Substitutions in a minibinder against an IS200-like transposase domain

The binder covered the exposed face and edge of a beta sheet on the target, a transposase IS200-like domain-containing protein, along with nearby loops and a helix. It was a 92-residue minibinder that paired a strand with the sheet's edge and laid its second helix across the face.

Target: MSNINFGRGYVYSIQYHIVWCVKYRRKVLIDDIEKTLKELLIEISNQNNIKIIEMETDLDHIHILLECSPQHFIPNILKIFKGISARKLFLKHPEIKNKLWNGHLWNPSYFVTTVSEDTEEQIKRYIQTQKER

Starting binder: GDDDASEYEVDVTVYRDDDGEIVVELTPPNGKGPPRRAVIVLVDALGDDPDDEIDEDALRLFVRELVKFFGDASEESADELLDRILALLREQ

Predicted structure:
Amino acid sequence: MSNINFGRGYVYSIQYHIVWCVKYRRKVLIDDIEKTLKELLIEISNQNNIKIIEMETDLDHIHILLECSPQHFIPNILKIFKGISARKLFLKHPEIKNKLWNGHLWNPSYFVTTVSEDTEEQIKRYIQTQKER
Amino acid sequence: GDDDASEYEVDVTVYRDDDGEIVVELTPPNGKGPPRRAVIVLVDALGDDPDDEIDEDALRLFVRELVKFFGDASEESADELLDRILALLREQ
Repeated sequence: MSNINFGRGYVYSIQYHIVWCVKYRRKVLIDDIEKTLKELLIEISNQNNIKIIEMETDLDHIHILLECSPQHFIPNILKIFKGISARKLFLKHPEIKNKLWNGHLWNPSYFVTTVSEDTEEQIKRYIQTQKER
Repeated sequence: GDDDASEYEVDVTVYRDDDGEIVVELTPPNGKGPPRRAVIVLVDALGDDPDDEIDEDALRLFVRELVKFFGDASEESADELLDRILALLREQ
């Protein structure tokens, strides 16, 4: 259940549950846009030594359970995820601009919690079921 | 009404972090579940720029997600908590 990673002189197992949303709560995260976004976030996470444990979208927002090291800084992670994904999504799916013409995909604000061993499975299940009624 | 039952009371703290962003920190009452805290970071809510206004729709999302995940509160309690947070933010 718990993951323990060893780095340079310290032990880390830091998990976060993060939520952010589309600017103005526009419901654009569907179909091919949703698929492209998830692929991009996985690519970005791999390039930055971040492990996405669980991820799901629901129309206008995204939940991520991720694992990272003490060297990662959550505001920087979000800046990287939001910045790169927005640029590439607009390029691959220009129809998004019909609902977001000023060039801003994401609301800059976010929600974050730390995740303990006691809550990891609960959070995974919660994320997996985001699209249920 | 005359309902003074505080079964969904949540500790709310609003402050600025080291980067100057506004942080809303919520802690469930002790004894109502596992110890935990949740943080909402409001980016670009500083300064006098109209584009830096608090986005209430985004804040509502974050508060509802918090209550669903950590809370002992109903959807009505989520709206009341949102109103409390907005009032605290206006006092800042």

All structures and outcomes here came from computational prediction, not from measurement. Each mutant carried substitutions in the binder and was compared with the parent, meaning the best design up to that point.

The first mutant changed alanine 58 to leucine and glutamate 65 to aspartate, both in the second helix. Ala58 had grazed the target's Cys21, Arg25 and Asn107, while Glu65 lay against its His63 and Tyr126, hydrogen bonding to the latter. The mutant was expected to be a weaker binder. Asp65 bonded to both residues and Leu58 met Cys21, but binder Asp55 lost its hydrogen bond to Asn107, perhaps displaced by the leucine.

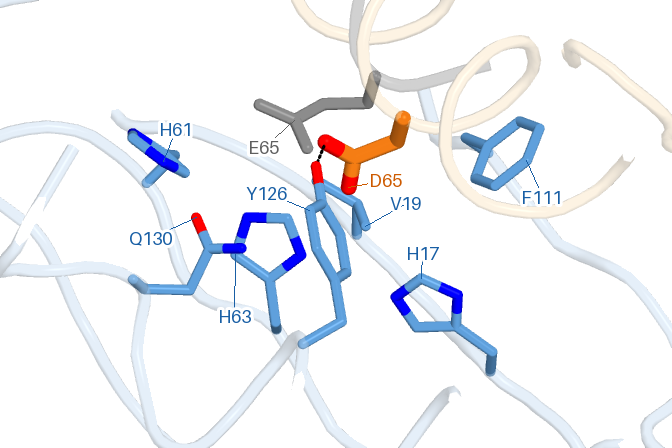
Glutamate 65 to aspartate near target His63 and Tyr126, with the old side chain gray, the new one orange and target residues blue. The close-ups each come from a single predicted structure, whose polar contacts are dashed; the description keeps to bonds found in a majority of the models.

Another mutant took the same glutamate 65 to leucine, and aspartate 44 to tyrosine in a loop that skimmed target Pro108. A weaker binder was predicted. Tyr44 found no lasting partner. Leu65 added contact with the target's Val19 and Phe111, but gave up the hydrogen bond, and binder Leu61 left target Cys21 and Arg25. The leucine may have shifted the helix.

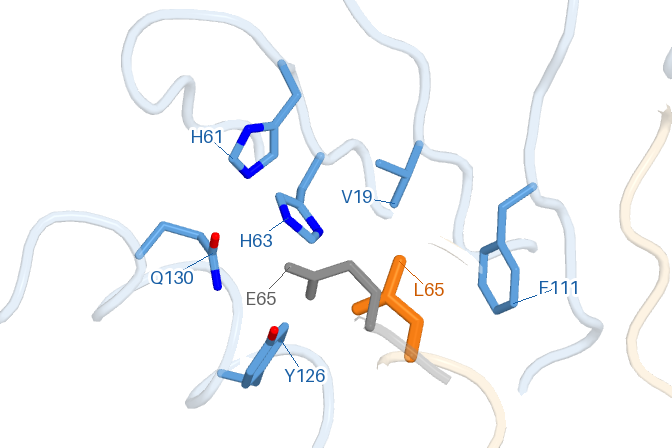
Glutamate 65 to leucine among target Val19, His63, Phe111 and Tyr126.

Next came aspartate 51 to glutamate, in a loop clear of the target, and leucine 66 to tyrosine, where the helix rested on target Phe111. This was expected to be a stronger binder and became the parent. Glu51 remained clear and Tyr66 kept the same partner. Packing ring against ring was a plausible benefit, though neither substitution was tried alone.

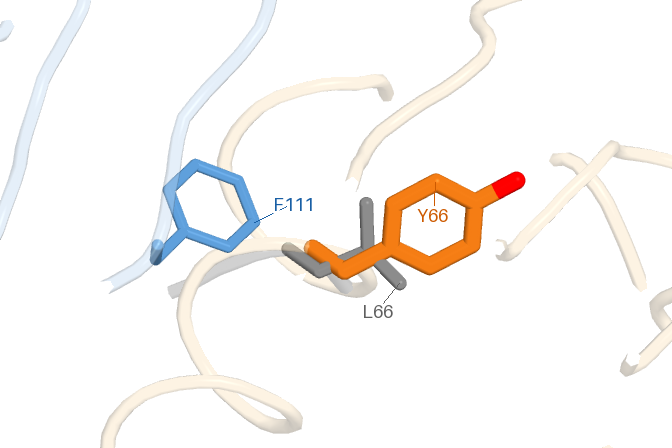
Leucine 66 to tyrosine beside target Phe111.

Glutamate 65 to valine was then paired with phenylalanine 69 to tyrosine. Glu65 now touched the target's Val19, His63 and Tyr126, and Phe69 its His17, Ile123 and Tyr126. The prediction was for a stronger binder, so both were carried forward. Val65 sat on Val19, His63 and Phe111, and Tyr69 on Ile123. A compact, uncharged side chain may have suited the largely nonpolar patch under position 65, but the credit belonged to the pair.

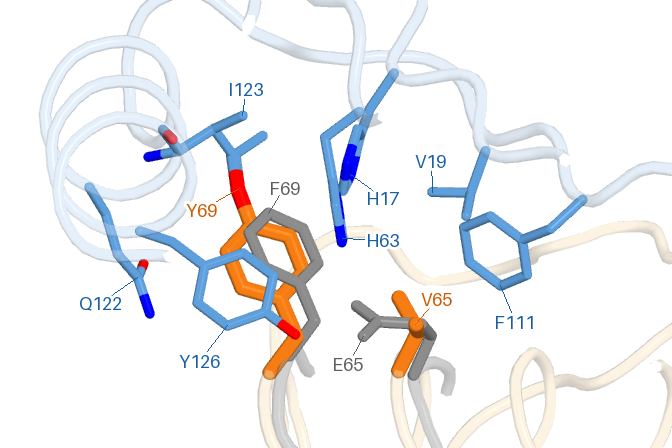
Glutamate 65 to valine and phenylalanine 69 to tyrosine near target Val19, His63, Phe111 and Ile123.

Arginine 36 to isoleucine altered a loop residue without a regular partner, while lysine 68 to glycine removed a side chain lying on target Tyr126. The mutant was expected to bind about as well as the parent, which stayed. Ile36 reached target Thr119, and binder Tyr69 gained hydrogen bonds to the target's His17 and Gln122, possibly offsetting Gly68's much fainter contact.

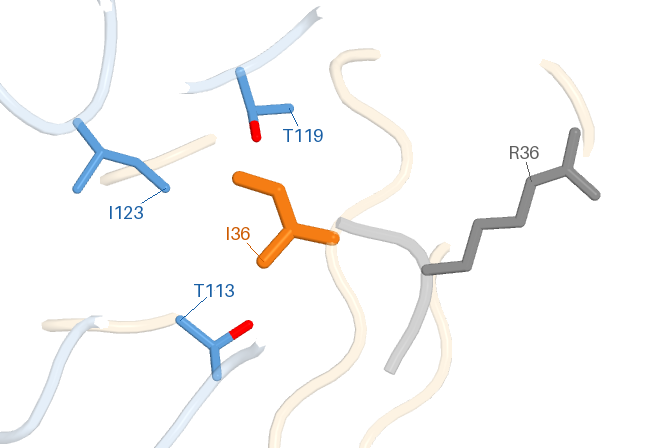
Arginine 36 to isoleucine near target Thr119.

Valine 39 to isoleucine, on the strand bonded to target Val112's backbone, came with tyrosine 69 to tryptophan, over target Ile123. Predicted binding hardly moved. Ile39 kept the backbone bond and leaned on Val112, while Trp69 added the target's His17, Thr113 and Gln122. The extra contact brought no evident benefit.

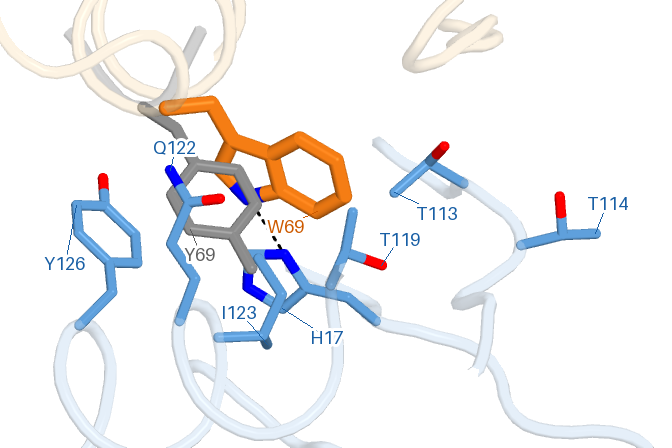
Tyrosine 69 to tryptophan among target His17, Thr113, Gln122 and Ile123.

The following mutant changed proline 35 to glutamine, in a loop standing off the target, and alanine 58 to valine, which had brushed target Cys21 and Asn107. Neither a stronger nor a weaker binder was expected. Gln35 met target Ser116, and Val58 nestled against Cys21, Arg25 and Asn107, suggesting room for a slightly larger residue.

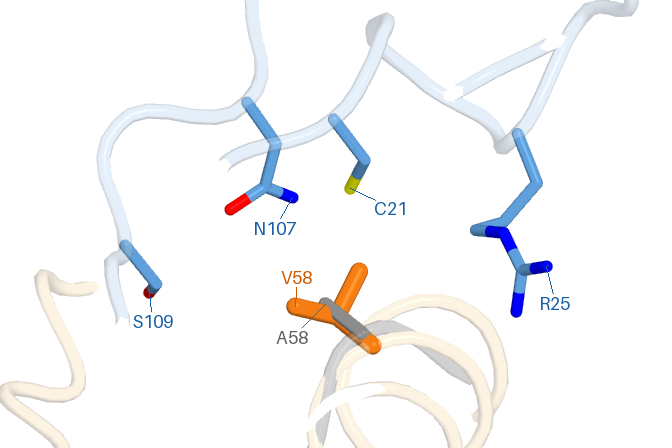
Alanine 58 to valine beside target Cys21, Arg25 and Asn107.

Valine 65 to threonine and tyrosine 69 to leucine replaced the residues covering the target's Val19, His63, Phe111 and Ile123. The computed result was a comparable binder. Thr65 touched Phe111 and Tyr126, while Leu69 lay on Tyr126 and made a backbone hydrogen bond with target Gln122. Threonine's valine-like shape probably helped it fit.

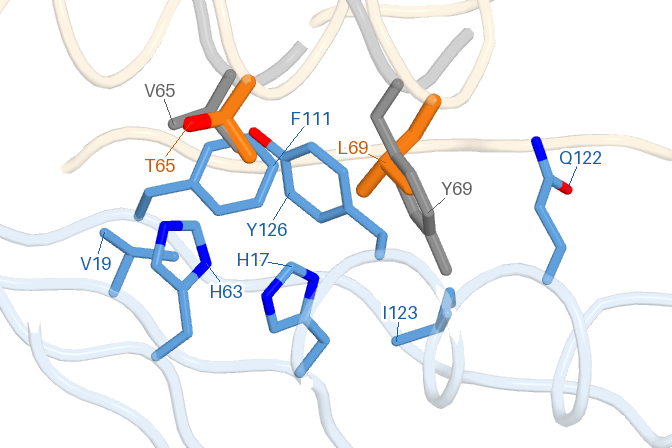
Valine 65 to threonine and tyrosine 69 to leucine near target Phe111, Gln122 and Tyr126.

Aspartate 57 to asparagine was combined with phenylalanine 62 to arginine. Asp57 had a backbone hydrogen bond with target Arg25, and Phe62 was seated among the target's Val19, Trp20, Ser109, Tyr110 and Phe111. A far weaker binder was expected, and the complex could not be modelled reliably. Burying a charge in that hydrophobic seat was the likeliest cause, although losing an acid near Arg25 could have contributed.

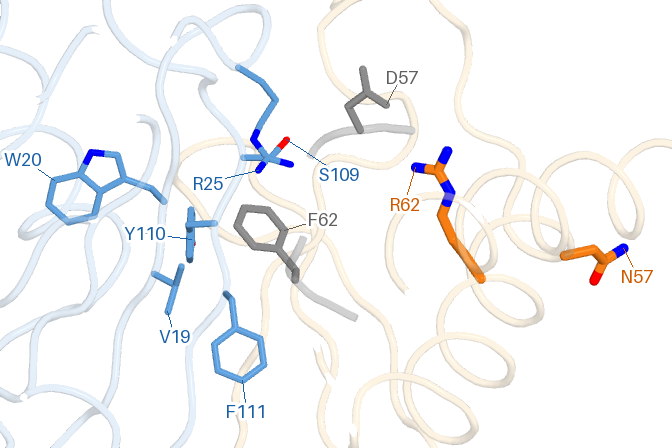
Phenylalanine 62 to arginine and aspartate 57 to asparagine, overlaid on the parent's pose, near target Val19, Arg25 and Phe111.

Tyrosine 69 to leucine, over target Ile123, returned alongside glycine 33 to leucine, in a loop away from the interface. This was expected to match the parent. Leu33 stayed out of contact and Leu69 again engaged the target's Gln122 and Tyr126, so position 69 apparently did not need a ring.

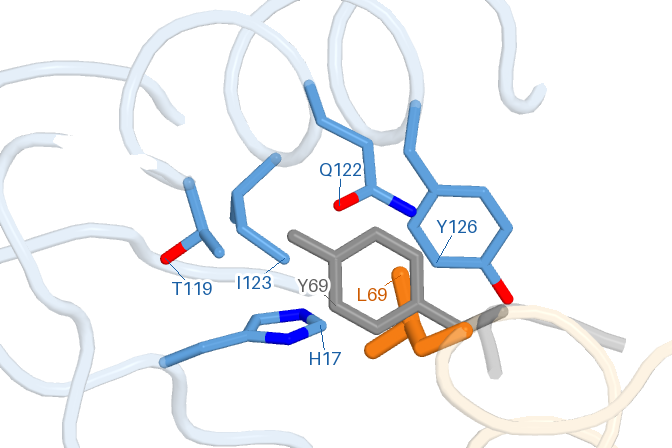
Tyrosine 69 to leucine near target Gln122, Ile123 and Tyr126.

On the pairing strand, one mutant changed valine 39 to leucine and isoleucine 40 to tyrosine. Val39 had bonded to target Val112's backbone, and Ile40 had pressed on target Phe111. It came out as a weaker binder in the prediction. Both new residues made only glancing contact and the backbone bond disappeared, as if the strand no longer fitted snugly.

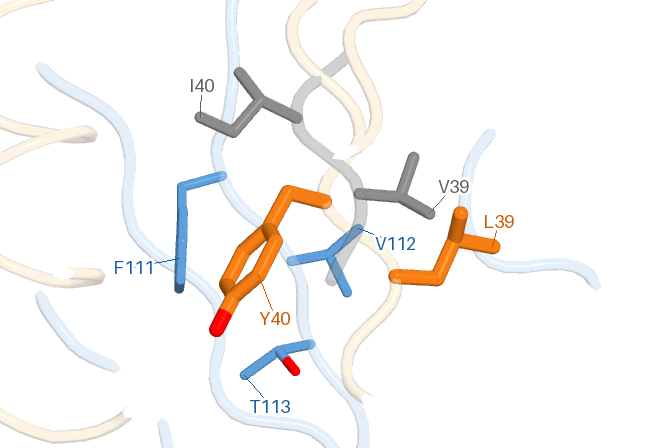
Isoleucine 40 to tyrosine and valine 39 to leucine near target Phe111 and Val112, with the parent overlaid on the new pose.

Valine 41 to isoleucine, paired with target Tyr110, accompanied aspartate 55 to glutamate, hydrogen bonded to target Asn107. Expected binding was essentially unchanged. These conservative substitutions kept both interactions, and Ile41 added a backbone bond with target Ser109.

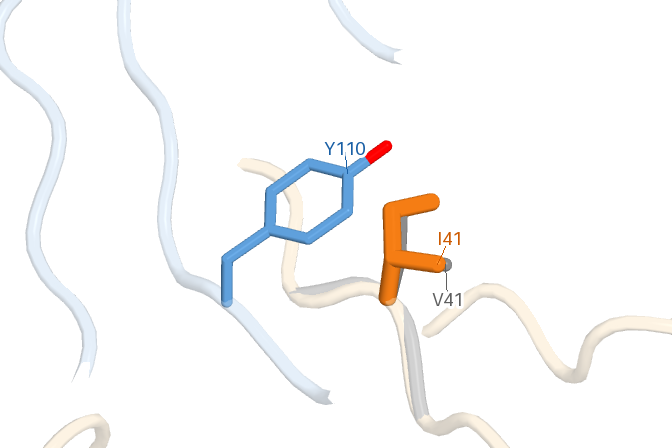
Valine 41 to isoleucine against target Tyr110.

Then came arginine 37 to lysine and alanine 38 to serine, at the start of the strand. Arg37 had a backbone hydrogen bond with target Thr113, and Ala38 touched target Phe111. A similar binder was predicted. Both contacts survived, as suited such modest swaps, and Ser38 also bonded to Thr113.

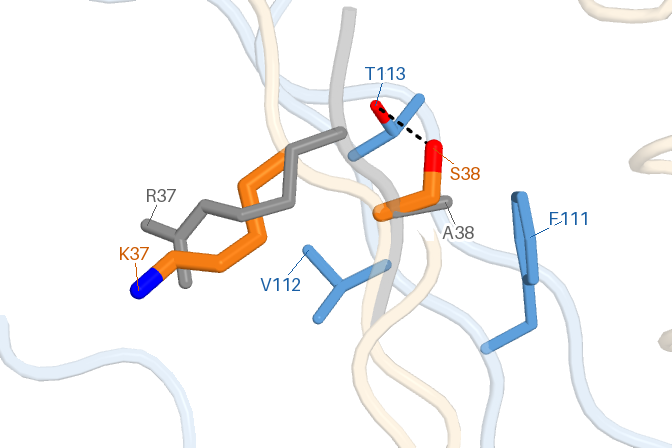
Alanine 38 to serine and arginine 37 to lysine beside target Phe111 and Thr113.

Alanine 45 to threonine, in the loop skimming target Pro108, went with lysine 68 to arginine, on target Tyr126. The expectation was a binder on par with the parent. Thr45 had no persistent contact. Arg68 stayed on Tyr126 but approached target Arg133, a meeting of like charges with no apparent net cost.

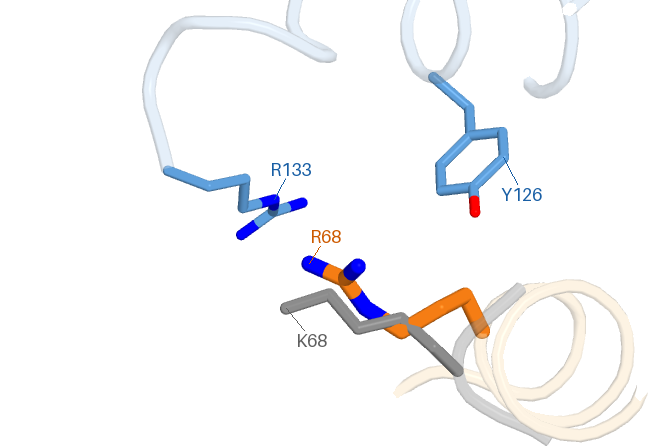
Lysine 68 to arginine near target Tyr126 and Arg133.

Another mutant combined leucine 42 to isoleucine, at the fringe of target Ser109, with leucine 61 to phenylalanine, against the target's Cys21, Arg25 and His61. No real difference in binding was predicted. Ile42 remained marginal, and Phe61 traded Cys21 for target Val19. Binder Asp57 lost its bond to Arg25 while Val65 and Tyr69 gained bonds to the target's helix, perhaps evening things out.

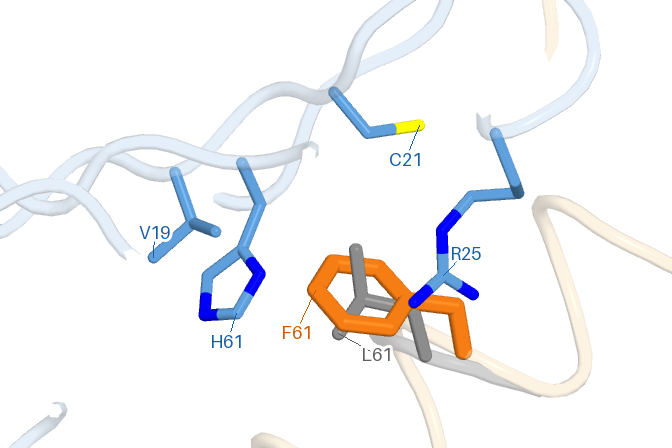
Leucine 61 to phenylalanine among target Val19, Cys21, Arg25 and His61.

Aspartate 55 to asparagine altered the partner of target Asn107, while phenylalanine 62 to leucine replaced the ring seated between target Val19 and Phe111. This mutant was expected to be a weaker binder. Asn55 lost the hydrogen bond, and Leu62 no longer reached the target's Trp20 or Ser109. Either loss could have mattered.

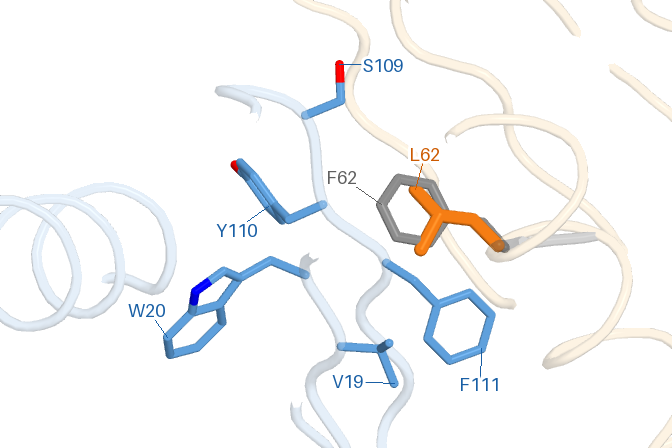
Phenylalanine 62 to leucine among target Val19, Trp20, Ser109, Tyr110 and Phe111.

Phenylalanine 62 to leucine, in that same seat, was also tried with valine 41 to isoleucine, opposite target Tyr110. The prediction was for a much weaker binder. Leu62 again missed target Trp20, and Ile41 touched Tyr110 without the backbone bond. Since Ile41 had been tolerated earlier, suspicion fell on losing the ring, though the contacts did not fully explain the size of the drop.

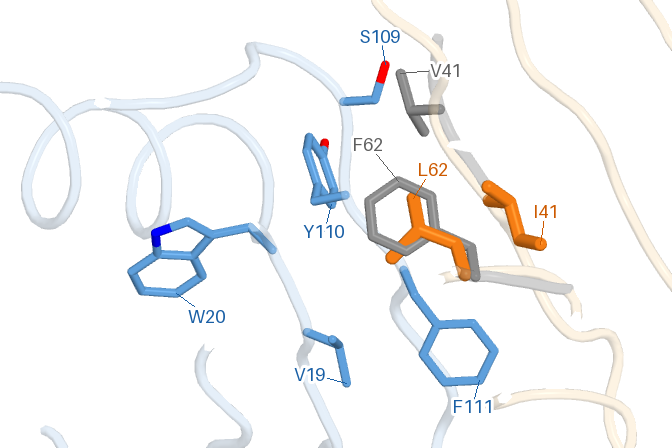
Phenylalanine 62 to leucine and valine 41 to isoleucine near target Trp20, Tyr110 and Phe111.

Valine 39 to tyrosine and isoleucine 40 to tyrosine replaced the strand residues holding target Val112 and Phe111. A weaker binder was expected. Tyr39 lost regular contact, Tyr40 only grazed Phe111, and binder Val43 lost its backbone bond with target Ser109. Both mutants containing Tyr40 loosened the strand, suggesting excess bulk, but it was never tested alone.

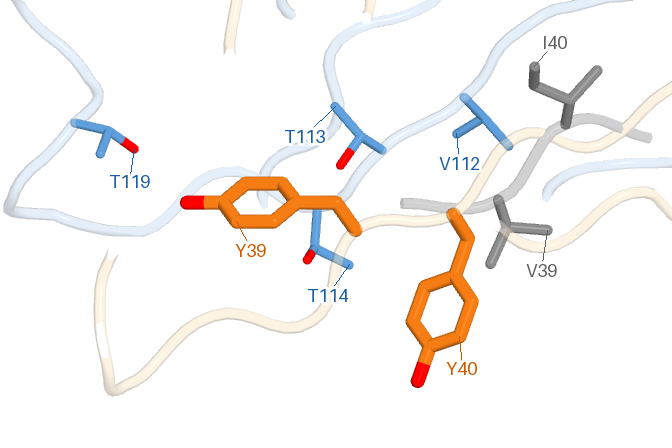
Valine 39 to tyrosine and isoleucine 40 to tyrosine near target Val112 and Thr113, with the parent overlaid on the new pose.

The best design overall carried aspartate 51 to glutamate, glutamate 65 to valine, leucine 66 to tyrosine and phenylalanine 69 to tyrosine. Its interface was confidently modelled, and it was expected to be a stronger binder than the start.

Best design: GDDDASEYEVDVTVYRDDDGEIVVELTPPNGKGPPRRAVIVLVDALGDDPEDEIDEDALRLFVRVYVKYFGDASEESADELLDRILALLREQ

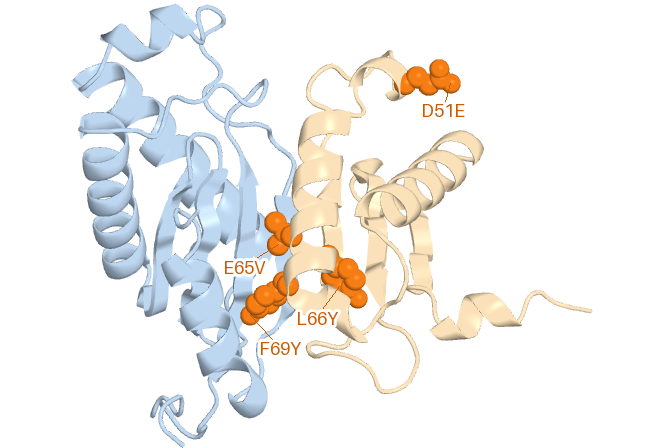
The whole complex, with the target pale blue, the binder pale orange and side chains differing from the start as orange spheres.

For this target, the predictions favored a binder strand with beta-branched residues at 39 to 41, paired with the target's Tyr110 and Val112, and a helix seating Phe62 among target Val19, Trp20 and Phe111. Around that ring they favored binder Tyr66 on Phe111, a compact valine or threonine at 65, a large hydrophobic residue at 61, and an acid at 55 facing target Asn107. Binder position 69 accepted tyrosine, tryptophan or leucine. With the caveat that substitutions came in pairs, the predictions argued against arginine or leucine at 62, aspartate or leucine at 65, and bulky residues that disturbed the strand at 39 and 40.